# Mutating a nanobody against a bacterial nucleotidyltransferase

This site on a bacterial nucleotidyltransferase posed a mixed chemical problem. Hydrophobic side chains lay among carboxylates and arginines, so a binder had to cover greasy surface without stripping water from charges it could not pair.

Target sequence: MNAPLLDRLGTTDDDIADFCRTWKIVRFELFGSVLRDDFDAKSDIDILVTFAQQARWRFADLLDMEDDLKRMFGREVDLVERPLLEQSPNWIRRRAILESATQVYASA

Starting nanobody (VHH): EVQLVESGGGLVQPGGSLRLSCAASGFTFDDNDIIHWVRRAPGKGEELVARLDLGLEVTYYADSVKGRFTISADISKNTAYLQMNSLRVEDTAVYYCARSPSNIFGHSGSPSEIHWGQGTLVTVSS

Predicted structure:
Amino acid sequence: MNAPLLDRLGTTDDDIADFCRTWKIVRFELFGSVLRDDFDAKSDIDILVTFAQQARWRFADLLDMEDDLKRMFGREVDLVERPLLEQSPNWIRRRAILESATQVYASA
Amino acid sequence: EVQLVESGGGLVQPGGSLRLSCAASGFTFDDNDIIHWVRRAPGKGEELVARLDLGLEVTYYADSVKGRFTISADISKNTAYLQMNSLRVEDTAVYYCARSPSNIFGHSGSPSEIHWGQGTLVTVSS
């Protein structure tokens, strides 16, 4: 979808799509420094996801999901659920994230 | 030395309430922390019960506890809480507090370690 952004992530559209299908993710978005010029070798990848309504995850599954992303991107990741963010009372951070988020994957 | 110490477990009748505490030492809870409550019941695997992202102030609850449990934190006491109301026999478990860092808004990564408490037993029985 966005080739310069995928190059920063060190991955491909297909790899992200496969990850999303494995984990029942219907929307995968990026936010934070990965979208800006201050992104560097130490920067984490900030990720906003929407899971399919029927998805149920144990704590161990969340750790495995995070580990898969770390392997894919070669970096630490921070995974945030979009529906939960939308309910955040911290309107400054909520607005900043939602207005800057860039979609990388959506299910058909 | 980073430690999380849970307390507040015990025996309670169905319909009762308990408040679990998770006191942190060796670090101070801040906007970079995610606090988790995980439980392990006999014959069952681990269940993520509740999660609090301190920076975003967002919460997650397992469907089994929504409307009955509330996660919170008091930064001035360096302590997280799980308020458990309308307890059921199915809530019987060892409850663990865990902490993981969050790197919201592009903060550079730190060593990612999940720190676990020792657990506190909650028994819900007539």

All structures and binding changes here came from computer predictions of the interface, and none was measured. Numbering is sequential along each chain and follows no antibody scheme.

In the starting model, the binder's framework covered target Phe59, CDR1 reached target Arg93, CDR2 followed the target from Leu84 to Arg93, and CDR3 met target Asp44 and Asp78. Each round mutated the current lead, initially this design.

## Round 1: p.Glu57Gly + p.Ser110Gly

The binder received p.Glu57Gly + p.Ser110Gly, and predicted binding declined. CDR2 Glu57 had rested against target Pro89, while CDR3 Ser110 only grazed target Glu76. The variant could not be placed reliably. Glycines may have loosened the loops, but neither mutation was tested alone.

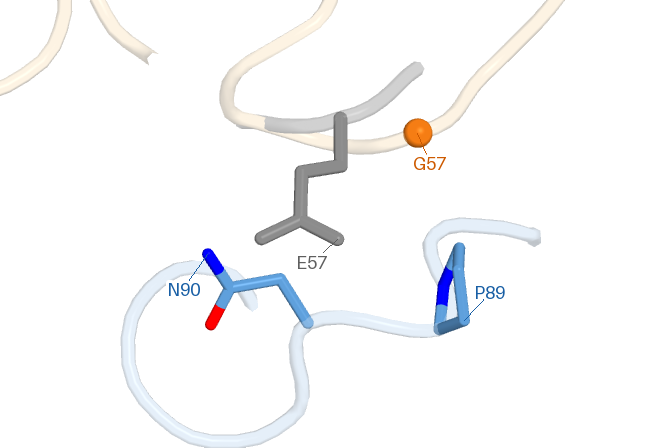
The p.Glu57Gly site, with the old side chain in gray, the new residue in orange, and target Pro89 and Asn90 in blue. Dashes in these pictures mark polar contacts in a single prediction; some don't hold up in repeat predictions, and the text doesn't count them.

## Round 2: p.Asn103His

The p.Asn103His variant was predicted to engage the target about as strongly as the current lead. Histidine preserved this CDR3 position's hydrogen bond to target Asp44 and backbone bond to target Asp78. Binder Ile104 also reached target Val80, but the lead stayed unchanged.

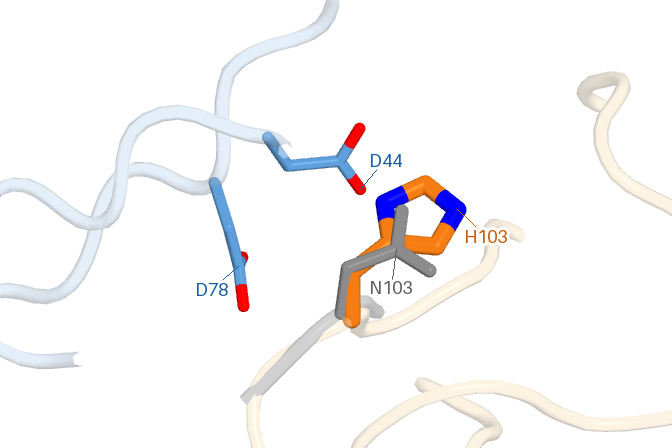
p.Asn103His beside target Asp44 and Asp78.

## Round 3: p.Ser108Tyr

p.Ser108Tyr gave a worse predicted binder. CDR3 Ser108 had skimmed target Lys42, Ser43 and Asp44, and with tyrosine no dependable binding mode emerged. The ring may have been too bulky for this polar edge.

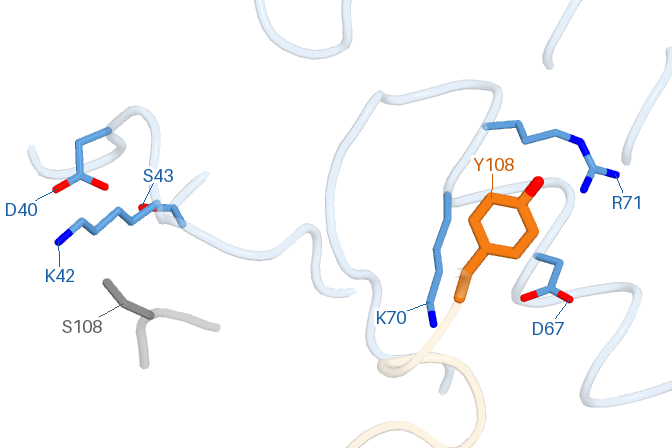
p.Ser108Tyr laid onto the earlier design's pose, near target Asp40, Lys42 and Ser43.

## Round 4: p.Phe105Tyr + p.Ser108Glu

With p.Phe105Tyr + p.Ser108Glu in CDR3, computed binding fell. Binder Phe105 had lain against target Arg93 and Ile97, whereas the variant's placement was uncertain. Either a buried hydroxyl or a new carboxylate near target Asp44 could have been responsible.

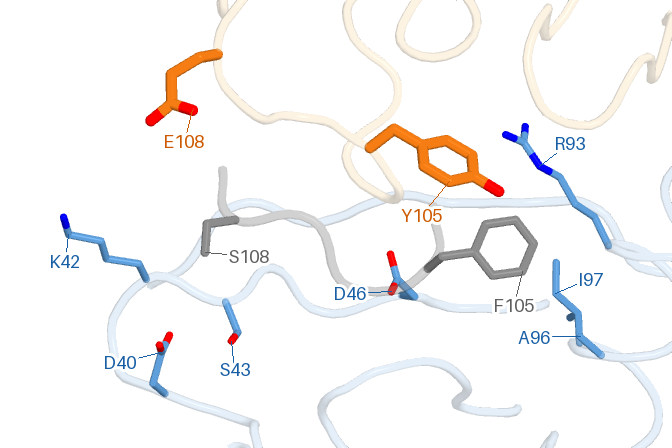
p.Phe105Tyr + p.Ser108Glu laid onto the earlier design's pose, with target Lys42, Ser43, Arg93 and Ile97.

## Round 5: p.Glu57Asp

The p.Glu57Asp variant was expected to bind less strongly than the current lead, and its pose was unreliable. Aspartate kept the charge but was a methylene shorter, suggesting that reach toward target Pro89 mattered. The earlier glycine result fitted that reading.

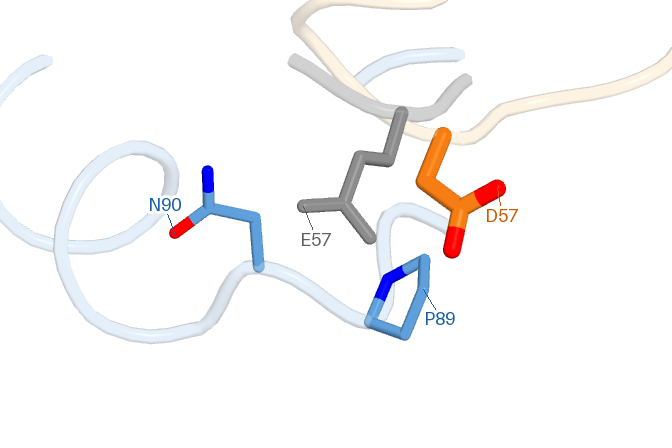
p.Glu57Asp beside target Pro89 and Asn90.

## Round 6: p.Asn103Tyr

p.Asn103Tyr made a poorer binder in the model. Asparagine had bonded to target Asp44 and Asp78, but tyrosine yielded no trustworthy complex. Since histidine was tolerated, this position probably accepted a compact polar ring more readily than a long phenol.

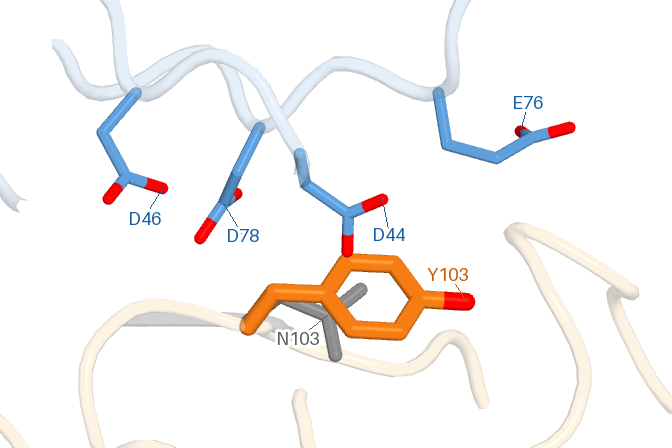
p.Asn103Tyr among target Asp44, Asp46, Glu76 and Asp78.

## Round 7: p.Asp31Asn

CDR1 received p.Asp31Asn, and the predicted outcome was a decline. Binder Asp31 had formed a salt bridge with target Arg93, and the variant could not be positioned with confidence. Because asparagine is nearly the same shape, the lost charge was the likely cause.

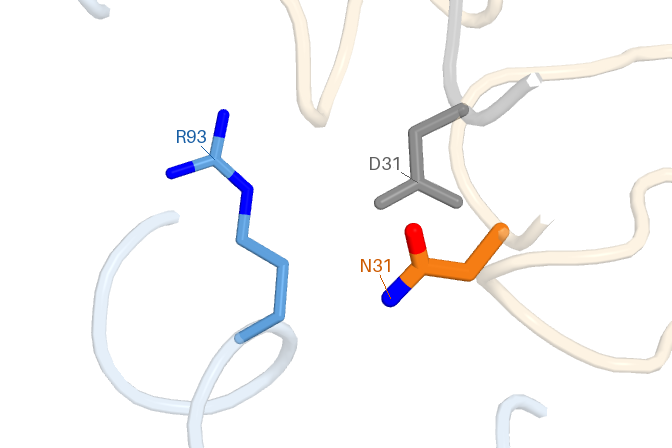
p.Asp31Asn beside target Arg93.

## Round 8: p.Ser100Arg

The p.Ser100Arg variant was predicted to engage the target far more strongly than the current lead. CDR3 Ser100 had lacked a steady partner, whereas arginine formed a salt bridge with target Glu66. Its length and positive charge apparently let it reach an acid that serine could not.

In CDR2, Glu57 gained a hydrogen bond to target Asn90, and Val58 traded target Ser88 for Leu85. This variant became the current lead.

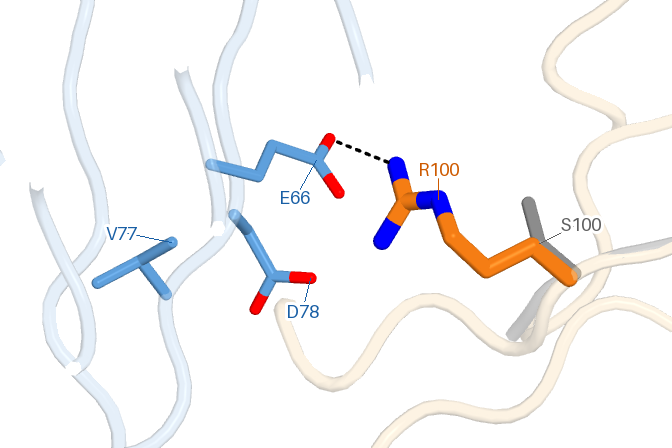
p.Ser100Arg with target Glu66, Val77 and Asp78.

## Round 9: p.Arg51Met + p.Gly55Ala + p.Ser112Phe

p.Arg51Met + p.Gly55Ala + p.Ser112Phe produced a far worse predicted binder. In CDR2, position 51 made only glancing contact before and after, and Ala55 kept the backbone bonds to target Asn90 and Arg93. CDR3 Phe112 pressed against target Glu76, plausibly a poor partner for a nonpolar ring. The salt bridge from binder Asp31 to target Arg93 disappeared, as did the hydrogen bond from binder Glu57 to target Asn90. No single mutation could be blamed.

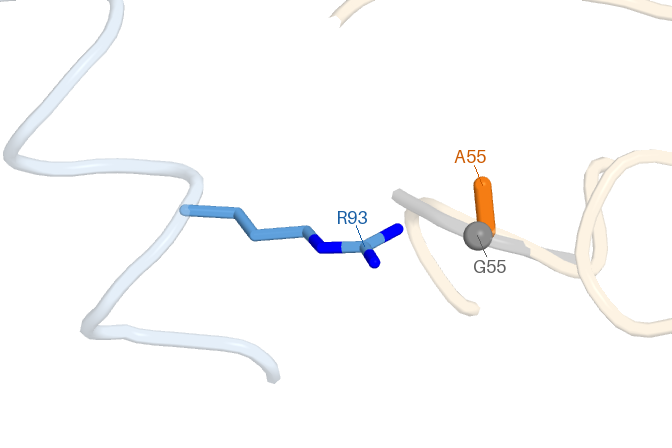
p.Gly55Ala beside target Arg93.

## Round 10: p.Gly109Ser + p.Ile114Leu

After p.Gly109Ser + p.Ile114Leu in CDR3, modelled binding dropped sharply. Ser109 lost glycine's faint contacts, while Leu114 kept target Leu63 and added Phe59. Other packing appeared too, but binder Leu56 left target Val80 and binder Glu57 left target Asn90. Those CDR2 losses may have contributed, though the contacts did not clearly explain so large a drop.

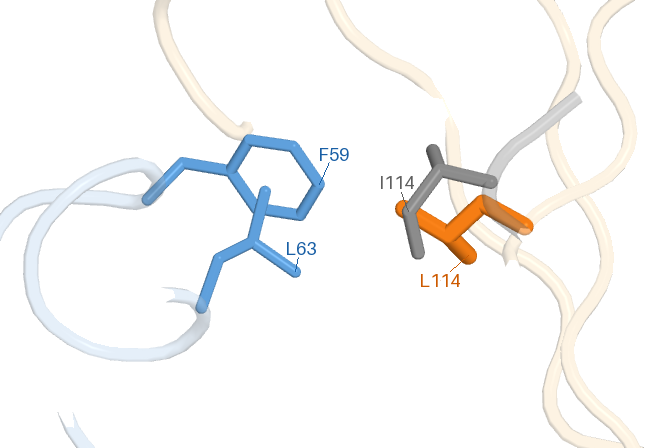
p.Ile114Leu with target Phe59 and Leu63.

## Round 11: p.Glu57Asp + p.Ser102Lys + p.Gly109Leu

The p.Glu57Asp + p.Ser102Lys + p.Gly109Leu variant was computed to bind more weakly than the current lead. The shorter Asp57 retained target Ser88 and Pro89 but lost Asn90. In CDR3, Lys102 leaned on target Asp78, Leu109 found no stable partner, and Asn103 lost its bonds to target Asp44 and Asp78. Any benefit from the added positive charge was apparently outweighed.

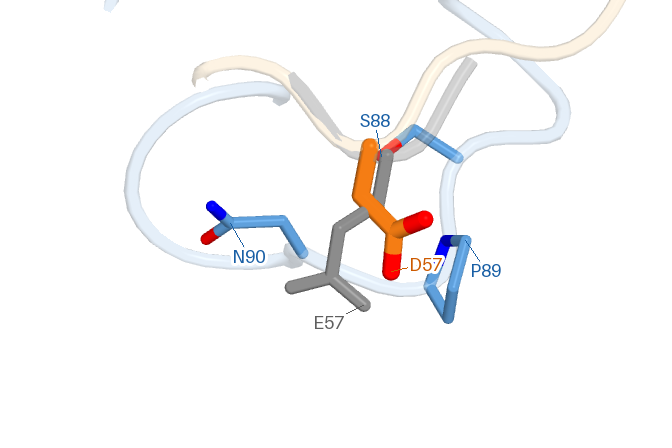
p.Glu57Asp with target Ser88, Pro89 and Asn90.

## Round 12: p.Leu56Tyr

p.Leu56Tyr gave a much worse binder by prediction. CDR2 Leu56 had nestled among target Val80, Leu85 and Ile97, and tyrosine gave up Leu85 while reaching target Phe31 and Arg93. Binder Gly55 and Asn103 lost backbone bonds, binder Ile104 lost target Phe31, and binder Asp53 ended up near the like-charged target Asp78. The larger ring probably disturbed the surrounding fit.

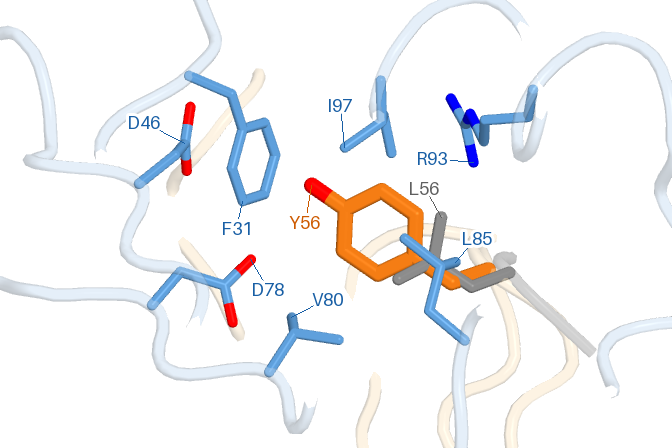
p.Leu56Tyr among target Phe31, Val80, Leu85, Arg93 and Ile97.

## Round 13: p.Asn103His + p.Gly109Ser + p.Ser110Glu

CDR3 received p.Asn103His + p.Gly109Ser + p.Ser110Glu, and predicted binding improved. His103 kept asparagine's bonds to target Asp44 and Asp78, while Ser109 and Glu110 made no lasting contact. Nearby, binder Ser112 gained a hydrogen bond to target Glu76, hinting at an indirect effect on loop shape. All three mutations joined Arg100 in the current lead.

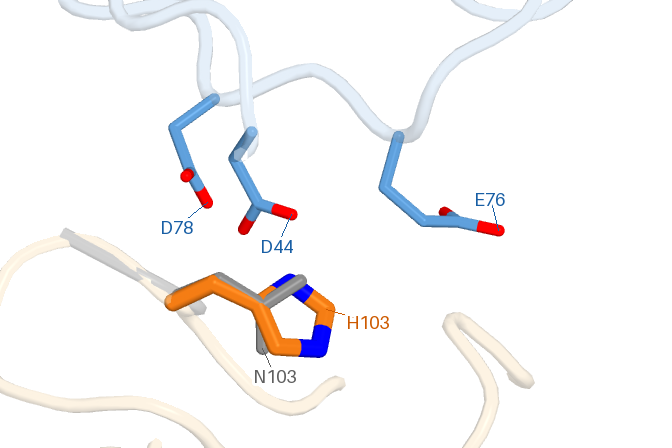
p.Asn103His with target Asp44, Glu76 and Asp78.

## Round 14: p.Asp53Gln + p.Ile114Leu

The p.Asp53Gln + p.Ile114Leu variant was predicted to hold the target more strongly than the current lead. CDR2 position 53 had no steady contact either way, and CDR3 Leu114 kept target Phe59 but lost Leu63. Binder Arg100 added a salt bridge to target Asp78, binder Leu56 met target Ile97, and binder Ser112 gained a backbone bond to target Lys70.

Removing a negative charge may have eased repulsion from the acidic surface, but that change was not isolated, and Leu114 had also appeared in a much poorer combination. Both mutations were carried forward.

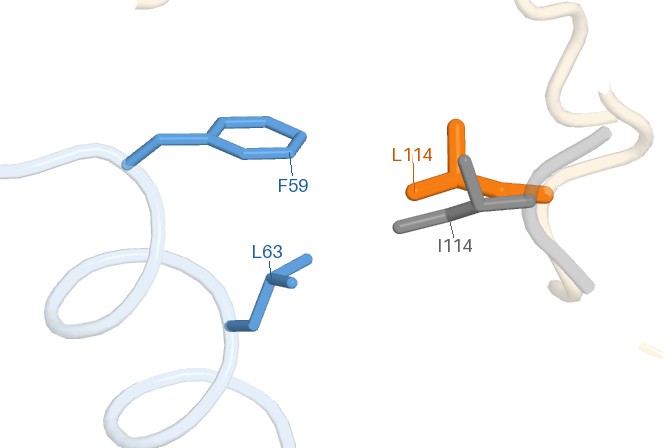
p.Ile114Leu beside target Phe59 and Leu63.

## Round 15: p.Asp31Glu + p.Ile104Trp + p.Phe105Ile

p.Asp31Glu + p.Ile104Trp + p.Phe105Ile made a weaker predicted binder. CDR1 Glu31 preserved the salt bridge to target Arg93. In CDR3, Trp104 met target Arg93 but gave up isoleucine's contact with target Phe31, and Ile105 only brushed that arginine. Poorer hydrophobic fit was a plausible cause, along with binder Glu57 losing its hydrogen bond to target Asn90.

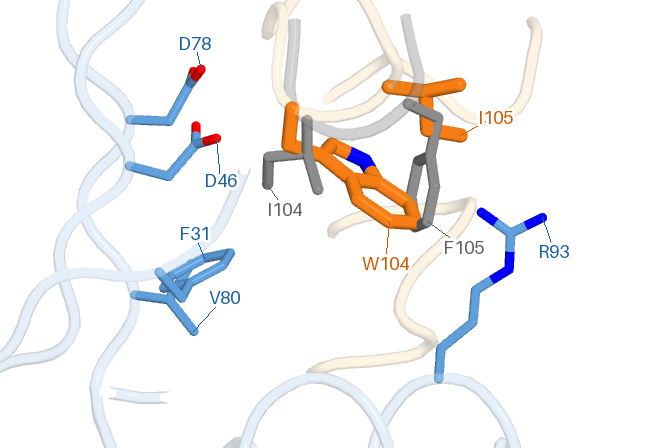
p.Ile104Trp + p.Phe105Ile with target Phe31, Asp78, Val80 and Arg93.

## Round 16: p.Thr59Arg + p.His107Leu

Introducing p.Thr59Arg + p.His107Leu left computed binding about the same. CDR2 position 59 stayed at the fringe near target Leu84, and CDR3 Leu107 shed histidine's slight contacts with target Asp38, Asp40 and Ser43. Binder Glu57 and Ser112 lost hydrogen bonds to target Asn90 and Lys70, respectively, without evident cost. The pair was not kept.

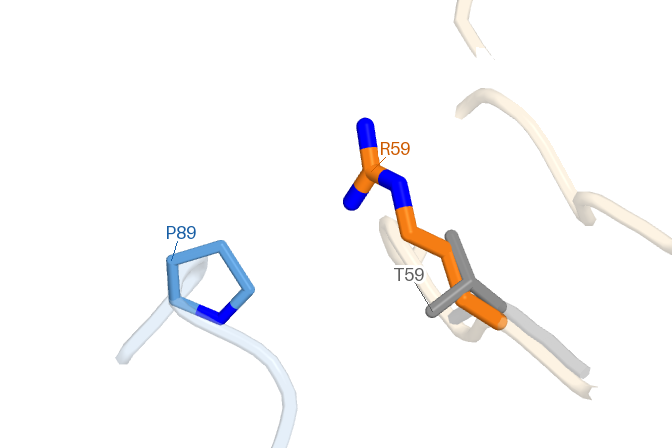
p.Thr59Arg near target Pro89.

## Round 17: p.Ser112Thr

The p.Ser112Thr variant was expected to bind about as strongly as the current lead. This CDR3 position lost its backbone bonds to target Lys70 and Glu76, but threonine kept the side-chain bond to Glu76 and sat against it. The shared hydroxyl may have sufficed, and the lead retained serine.

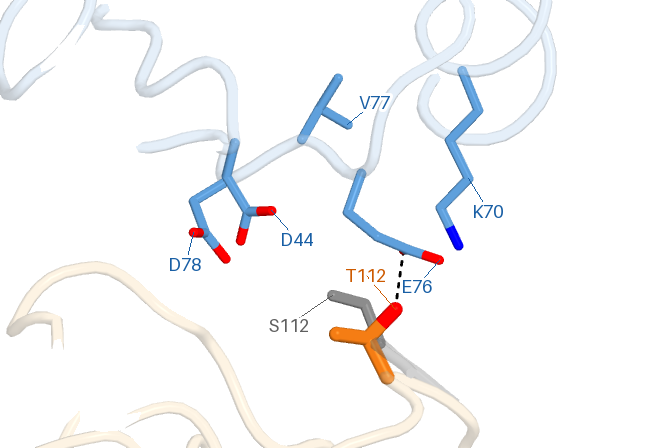
p.Ser112Thr with target Lys70, Glu76 and Val77.

## The final design

The best design came from round 14 and carried p.Asp53Gln + p.Ser100Arg + p.Asn103His + p.Gly109Ser + p.Ser110Glu + p.Ile114Leu. Its interface was confidently modelled, and its predicted binding was far better than the start's.

Final sequence: EVQLVESGGGLVQPGGSLRLSCAASGFTFDDNDIIHWVRRAPGKGEELVARLQLGLEVTYYADSVKGRFTISADISKNTAYLQMNSLRVEDTAVYYCARRPSHIFGHSSEPSELHWGQGTLVTVSS

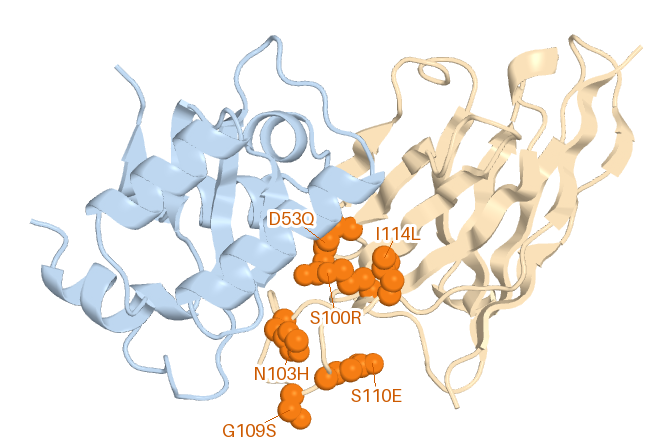
The final complex, with the target in pale blue, the binder in pale orange, and side chains that differ from the start as orange spheres.

## What this target wants from a binder

The predictions most clearly favored arginine at binder position 100, facing target Glu66 and Asp78. They also favored an acid at 31 for target Arg93, glutamate's reach at 57 for target Pro89 and Asn90, and asparagine or histidine at 103 for target Asp44. A small hydroxyl side chain at binder position 112 suited target Glu76.

For hydrophobic contact, the favored models kept binder Leu56 against target Val80 and Ile97, Ile104 against target Phe31, and Phe105 along target Arg93. Binder Val38, Leu48, Leu114 and Trp116 surrounded target Phe59, and binder Val58 and Tyr60 covered target Leu84. Binder Arg51 and Asp63 paired with target Glu81 and Arg56, although most of these supporting positions were never varied.

The predictions argued against tyrosine at binder positions 56, 103 and 108, against shortening Glu57, and against neutralizing Asp31. They also favored judging mutations in context, since binder Ser109 and Leu114 fared badly together yet each later entered the lead with different partners.